Tuning an antibody Fv against the RNA-binding protein KhpA

The target, KhpA: MSDGKIVESVVTYITKQIVDDADTVEVEVASDGPDAVVAEVRTAKSDMGRVIGRRGRVARAIRSVARAAGDEEGLSVQVEFLD

The starting antibody Fv: VH: QVQLQESGPGLVAPSQSLSITCTVSGFRLLLYGVNWVRQPPGKGLEWLGMISSDGETNYNSALKSRLSISKDNSKSQVFLKMNSLHTDDTARYYCARITEKKLNYWGQGTTVTVSS VL: DIVLTQSPASLSASVGETVTITCRASGNIDDNLAWYQQKQGKSPQLLVYYAGNLEDGVPSRFSGSGSGTQYSLKINSLQPDDFGSYYCQHGSDPSTFGGGTKLEIK

The site on KhpA has two chemical characters. Its strands carry an acidic patch of Glu26, Glu28, Glu40 and Glu80, near the hydrophobic Phe81 and Leu82. Its helices and an adjoining loop offer Ile52 and a basic patch of Arg55, Arg57, Arg60, Arg63 and Arg67. In the starting design, the heavy chain mostly covers the strands and the light chain mostly faces the basic side.

All structures and binding outcomes here come from computation, and none has been measured. Antibody residues are labelled heavy or light and numbered sequentially along each chain, while residues without a chain label belong to KhpA. Each mutant is built on the running best, initially the starting design, and compared with it.

For heavy Tyr32→Phe + heavy Ile98→Arg, predicted affinity declines sharply. Heavy Tyr32, in CDR-H1, hydrogen-bonds to Glu40 and rests against Glu40, Glu80 and Leu82, while heavy Ile98 in CDR-H3 only grazes Asp83. Phenylalanine keeps the ring but lacks the hydroxyl. That loss may matter, but the mutant has no reliable pose, and either swap could be responsible.

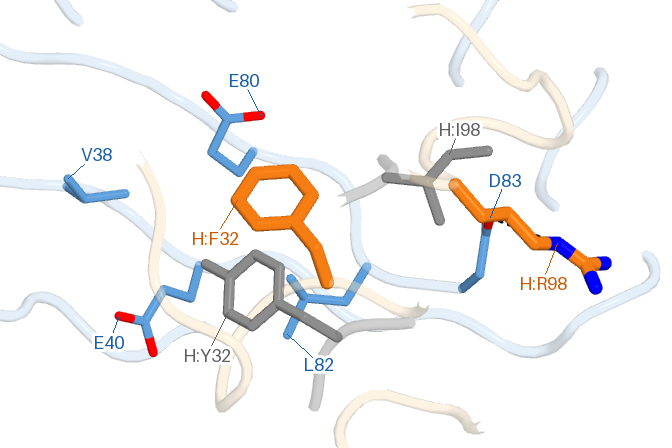
Heavy Tyr32→Phe + heavy Ile98→Arg, with old side chains in gray, new ones in orange, and target residues including Glu40, Glu80 and Asp83 in blue. Throughout, dashed lines are the polar contacts of just the one model drawn; some don't hold up in repeat predictions, and the text doesn't count them.

The bottom line on heavy Tyr32→Lys + heavy Ser53→Asp is much poorer predicted binding. Lysine might seem suited to the acidic patch, but it gives up the aromatic ring. Heavy Ser53 in CDR-H2 brushes Arg42 and Asp83, so an aspartate there could meet both attraction and repulsion. No dependable complex emerges to test either idea.

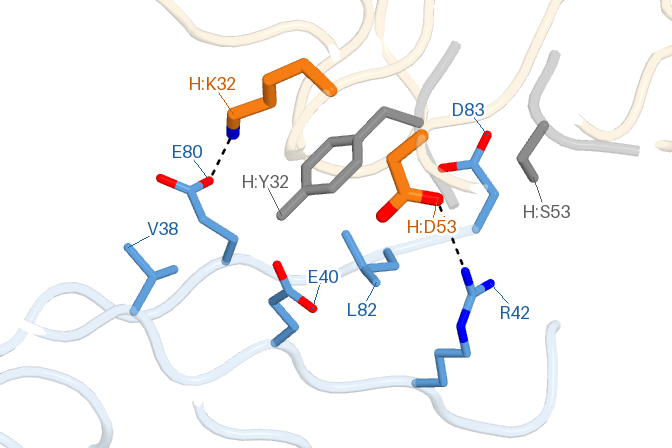
Heavy Tyr32→Lys + heavy Ser53→Asp, with target Glu40, Arg42, Glu80 and Asp83.

Heavy Thr99→Phe + heavy Asn104→Pro is predicted to be strongly affinity-lowering. Both sit in CDR-H3, where the threonine hydrogen-bonds to Glu80 and the asparagine just reaches it. A bulky ring could crowd that spot and proline could distort the loop, though the mutant's placement is too uncertain to tell.

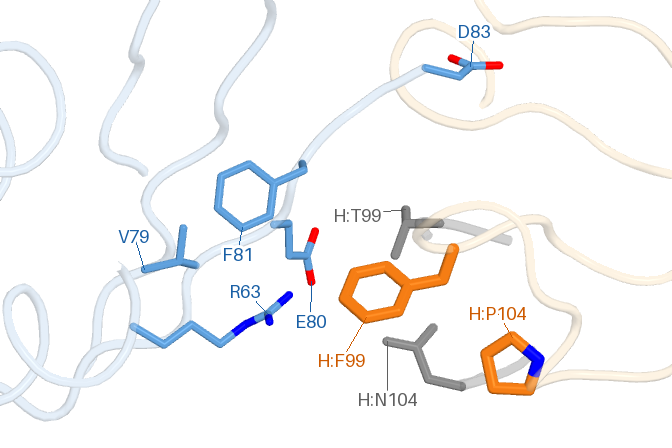
Heavy Thr99→Phe + heavy Asn104→Pro, with target Arg63, Glu80 and Phe81.

With heavy Tyr32→Trp + heavy Asp54→Thr, modelled affinity falls steeply. Tryptophan is larger than tyrosine and has no hydroxyl to offer Glu40. Threonine removes the charge behind the salt bridge from heavy Asp54, in CDR-H2, to Lys45. No trustworthy pose shows what the new residues do instead.

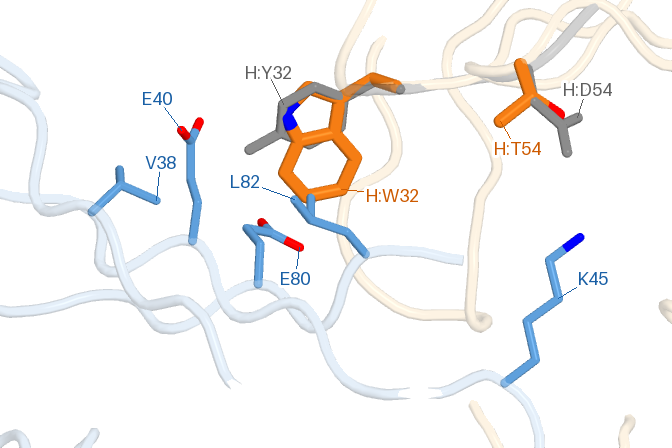
Heavy Tyr32→Trp + heavy Asp54→Thr laid onto the earlier pose, with target Glu40, Lys45 and Glu80.

For heavy Glu100→Leu + light Asn53→Tyr, the computed verdict is far poorer binding. Heavy Glu100 in CDR-H3 lies against Ile52 and Phe81 and forms a salt bridge with Arg63. Light Asn53 in CDR-L2 hydrogen-bonds to Arg60. Both swaps plausibly disturb polar pairings with the basic patch, but the new contacts cannot be assigned.

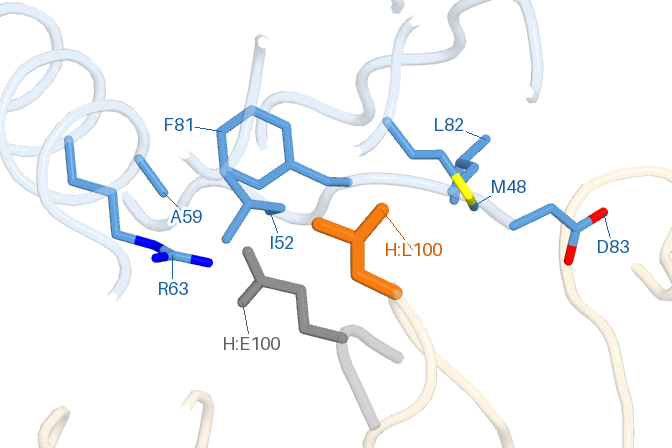
Heavy Glu100→Leu, with target Ile52, Arg63 and Phe81.

Heavy Leu31→Ala + heavy Tyr32→Phe comes out as strongly affinity-lowering in the prediction. Alanine shortens a CDR-H1 side chain that leans on Leu82, and phenylalanine again removes the hydroxyl. Both mutants carrying this phenylalanine lack a credible pose, which casts suspicion on it without isolating it.

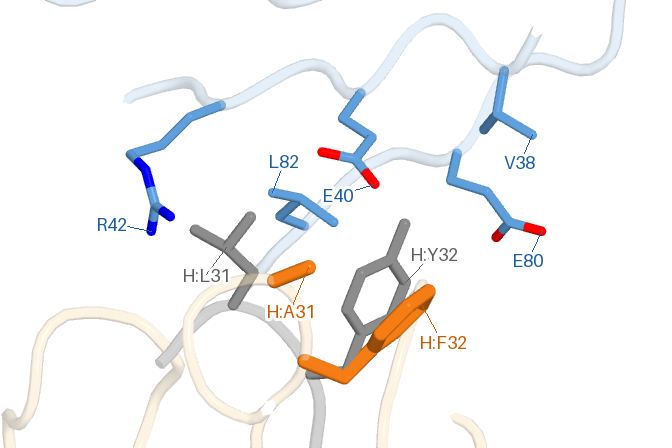
Heavy Leu31→Ala + heavy Tyr32→Phe, with target Glu40, Glu80 and Leu82.

For light Asp31→Asn + light Tyr49→Phe, predicted affinity declines. Light Asp31 in CDR-L1 forms a salt bridge with Arg55, and light Tyr49, a framework residue, skims Arg63. Neither replacement keeps a stable contact. Asparagine is close to aspartate in shape, so the missing charge is a reasonable suspect.

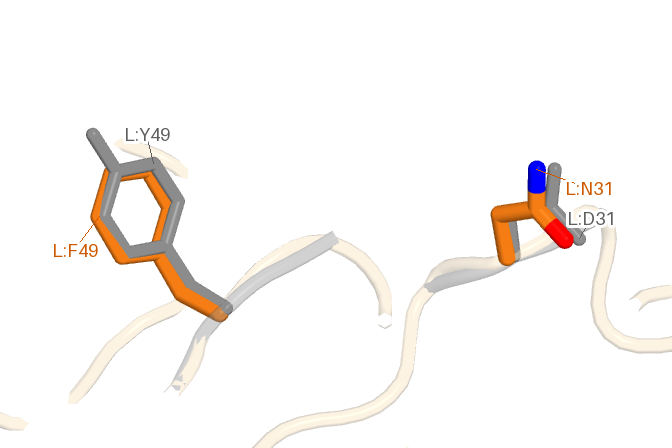
Light Asp31→Asn + light Tyr49→Phe, with the old binder laid onto the new pose and no target residue near enough to draw.

The bottom line on heavy Leu31→Arg + heavy Ser53→Gly is greatly improved predicted binding. Where leucine only leans on Leu82, arginine keeps that contact and adds salt bridges to Glu26, Glu28 and Glu40, plus a hydrogen bond to the Glu40 backbone. Its long, positive side chain appears to suit the acidic patch despite the nearby Arg42.

The glycine makes no lasting contact, although it could help indirectly. Elsewhere, heavy Arg28 gains a salt bridge to Glu40, heavy Ile98 settles against Asp83, and heavy Lys101 meets Met48. Both swaps carry forward into a new running best.

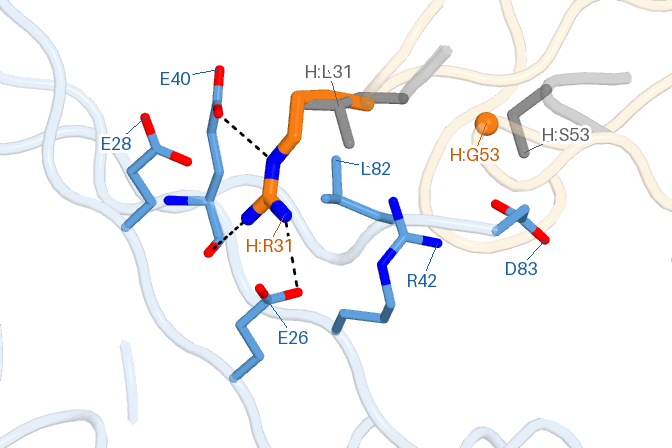
Heavy Leu31→Arg + heavy Ser53→Gly, with target Glu26, Glu28, Glu40, Arg42 and Leu82.

Heavy Arg31→His + heavy Glu100→Leu is predicted to weaken binding greatly. Histidine touches Leu82 and hydrogen-bonds to Glu40 but, being shorter and mostly neutral, does not reproduce the salt bridges. Leucine sits against Ile52 and Phe81 without pairing with Arg63. Packing survives at both positions, which points to lost charge pairing as the cost.

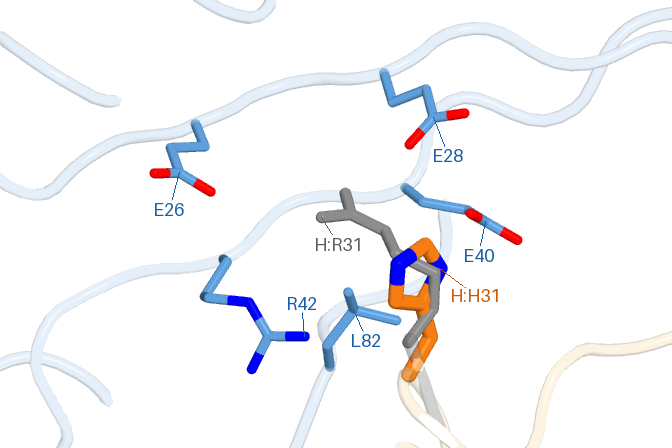
Heavy Arg31→His, with target Glu26, Glu28, Glu40 and Leu82.

For heavy Leu30→Thr + light Gly52→Asp + light Gly91→Gln, computed affinity improves. Light position 52 in CDR-L2 goes from having no regular partner to forming salt bridges with Arg55 and Arg57, a natural role for an acid beside the basic patch. Heavy position 30 in CDR-H1, which only grazed Arg42, now hydrogen-bonds to it through the antibody backbone. Light position 91 in CDR-L3 has no steady contact before or after.

Light Asp56 also gains a salt bridge to Arg67, while some heavy-chain contacts lapse, including hydrogen bonds to the Glu40 and Phe81 backbones. The new aspartate is an appealing explanation, but the gain belongs to the set, and all three swaps join the running best.

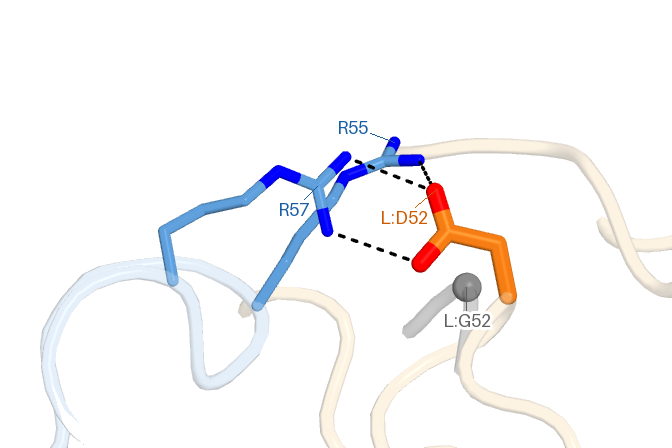
Light Gly52→Asp, with target Arg55 and Arg57.

The modelled result for heavy Glu100→Tyr + light Asp31→Asn is much poorer binding. Tyrosine nestles against Met48, Ile52 and Phe81 and makes a backbone hydrogen bond with Phe81, but the Arg63 salt bridge is gone. The asparagine hardly reaches Arg55, the aspartate's former partner. Extra packing apparently cannot repay the loss of both charges.

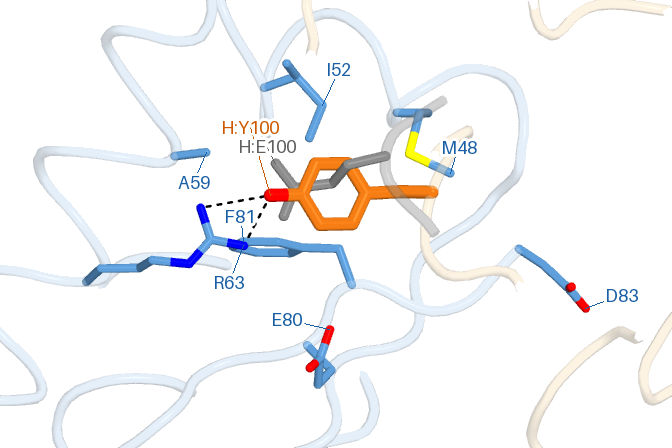
Heavy Glu100→Tyr, with target Met48, Ile52, Arg63 and Phe81.

Heavy Ile98→Val + heavy Thr99→Val is predicted to be roughly affinity-preserving. Heavy position 98 has no firm contact with either side chain. At heavy position 99, valine mimics threonine's branched shape but loses the hydrogen bond to Glu80, suggesting that this bond is dispensable. Neither swap is kept.

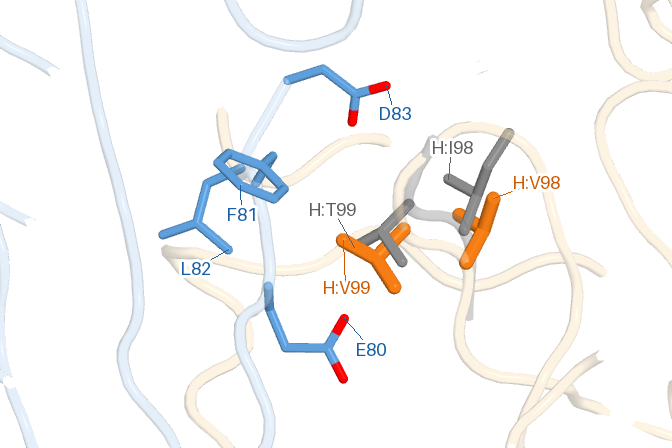
Heavy Ile98→Val + heavy Thr99→Val, with target Glu80, Phe81, Leu82 and Asp83.

With heavy Arg31→Leu + heavy Glu100→Leu, expected affinity drops a long way. Heavy Leu31 still touches Leu82, and heavy Leu100 lies against Ile52 and Phe81, but their predecessors' salt bridges to Glu28, Glu40 and Arg63 disappear. Once again, hydrophobic contact alone seems insufficient for this pair of positions.

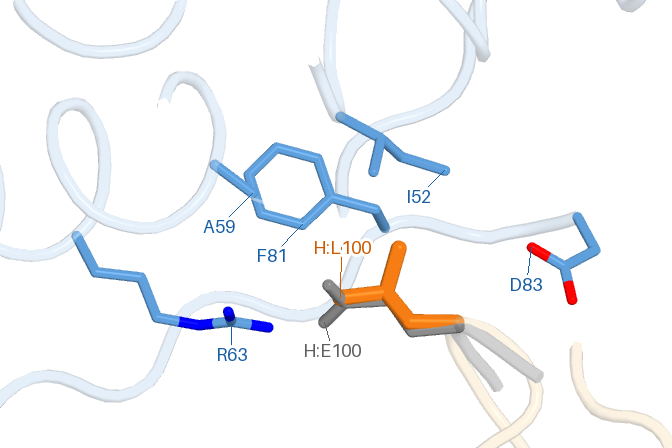
Heavy Glu100→Leu, with target Ile52, Ala59, Arg63 and Phe81.

The bottom line on heavy Gly53→Ser + heavy Asp54→Glu is improved predicted binding. The restored serine, like the glycine, has no stable partner, and the glutamate only brushes Lys45, with which aspartate formed a salt bridge. These contacts do not explain the gain. The mutant becomes the running best.

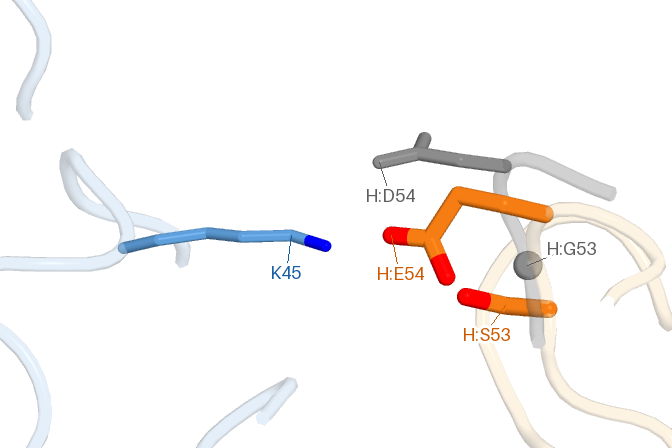
Heavy Gly53→Ser + heavy Asp54→Glu, with target Lys45.

Heavy Lys102→Gln + light Tyr50→Glu is computed to be strongly affinity-lowering. Both look sensible by charge, since glutamine removes a CDR-H3 positive charge near Arg63 and glutamate brings an acid toward Arg55. Yet light Tyr50 in CDR-L2 covers Ile52, Arg55 and Gly56, whereas glutamate touches only Arg55 and forms no salt bridge. Losing the ring's broad surface may outweigh any electrostatic benefit.

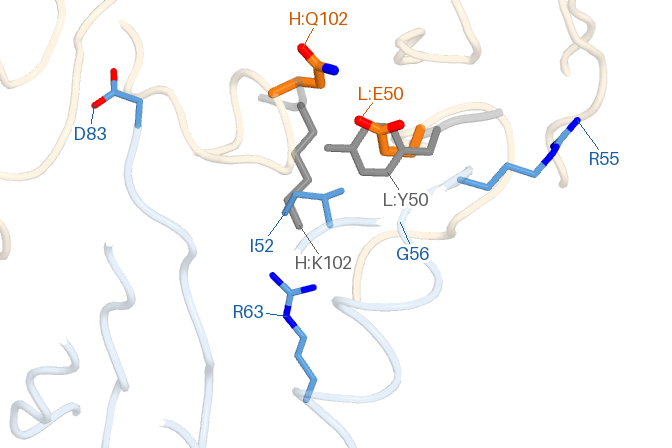
Heavy Lys102→Gln + light Tyr50→Glu, with target Ile52, Arg55, Gly56 and Arg63.

For heavy Tyr32→His + heavy Asn104→Ala, predicted affinity declines steeply. Histidine's smaller ring may be unable to reach Glu40 while also resting on Glu80 and Leu82, as tyrosine does. Alanine trims a side chain at the edge of Glu80. Without a convincing pose, their effects remain conjecture.

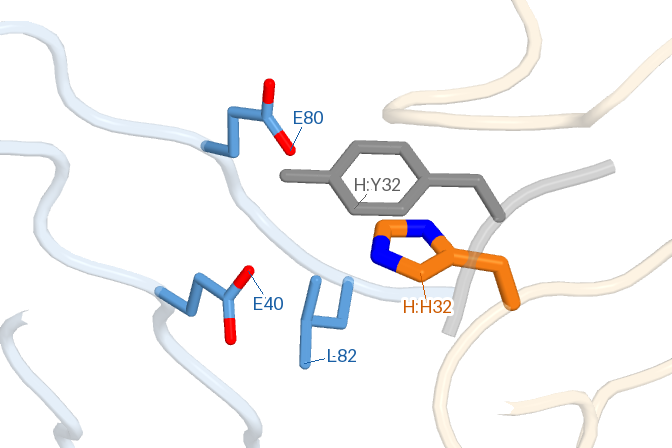
Heavy Tyr32→His, with target Glu40, Glu80 and Leu82.

The prediction for heavy Arg97→Lys + light Tyr50→Glu is far poorer binding. Heavy Arg97 in CDR-H3 forms a salt bridge with Glu80, and lysine keeps the charge but changes the reach and geometry. The complex cannot be placed reliably. Because the light-chain ring over Ile52 is also lost, this says little about lysine alone.

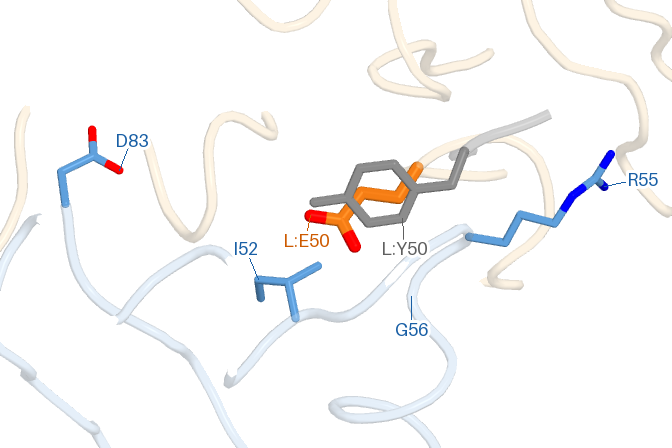
Light Tyr50→Glu, with target Ile52, Arg55 and Gly56.

Heavy Thr99→Gly + light Tyr49→Arg is modelled as strongly affinity-lowering. Glycine drops the hydrogen bond to Glu80, but so did the tolerated valine, and here heavy Asn104 picks one up. Likelier causes are a loosened CDR-H3 or repulsion between the new arginine and Arg63, which the tyrosine merely skimmed.

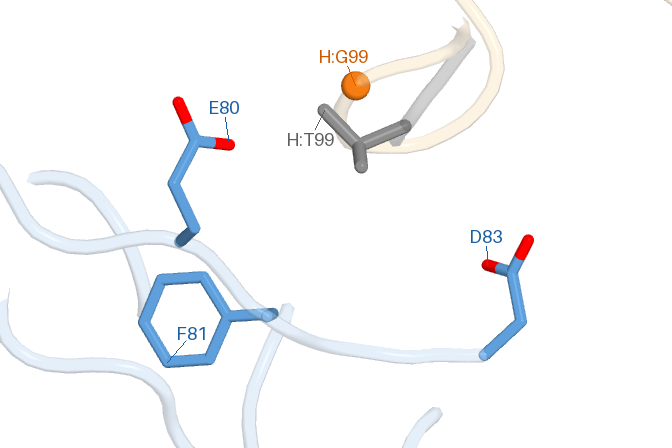
Heavy Thr99→Gly, with target Glu80, Phe81 and Asp83.

The best design overall carries heavy Leu30→Thr + heavy Leu31→Arg + heavy Asp54→Glu + light Gly52→Asp + light Gly91→Gln, with heavy position 53 back at serine. It is predicted to bind far better than the start, with a confidently modelled interface.

Its sequence: VH: QVQLQESGPGLVAPSQSLSITCTVSGFRLTRYGVNWVRQPPGKGLEWLGMISSEGETNYNSALKSRLSISKDNSKSQVFLKMNSLHTDDTARYYCARITEKKLNYWGQGTTVTVSS VL: DIVLTQSPASLSASVGETVTITCRASGNIDDNLAWYQQKQGKSPQLLVYYADNLEDGVPSRFSGSGSGTQYSLKINSLQPDDFGSYYCQHQSDPSTFGGGTKLEIK

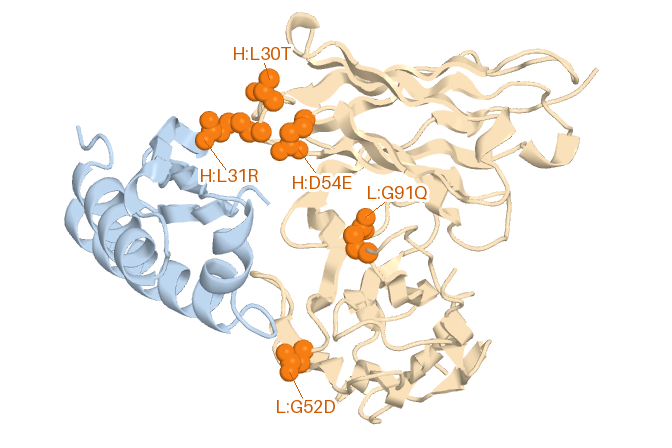
The whole final complex, with KhpA in pale blue, the antibody in pale orange, and side chains that differ from the start as orange spheres.

What the predictions favor against KhpA is charge matched to each patch, supported by well-placed aromatic rings. Facing the acidic strands, they favor arginines at heavy positions 28, 31 and 97, with heavy Arg31 spanning Glu26, Glu28 and Glu40. Facing the basic side, they favor acids: heavy Glu100 for Arg63, light Asp31 for Arg55, light Asp52 for Arg55 and Arg57, and light Asp56 for Arg67. Light Asn53 adds a neutral polar partner for Arg60.

The favored rings are heavy Tyr32, which combines a hydrogen bond to Glu40 with packing against Glu80 and Leu82, and light Tyr50, which covers Ile52 and the neighbouring loop. Heavy position 99 appears to suit a small branched residue, either threonine or valine.

Since the swaps always come in groups, these single-position preferences are inferences. Within that limit, the predictions argue against replacing either tyrosine, trading the charges of heavy Arg31, heavy Glu100 or light Asp31 for neutral side chains, adding positive charge beside Arg63, or putting glycine or proline at the CDR-H3 positions where they were tried.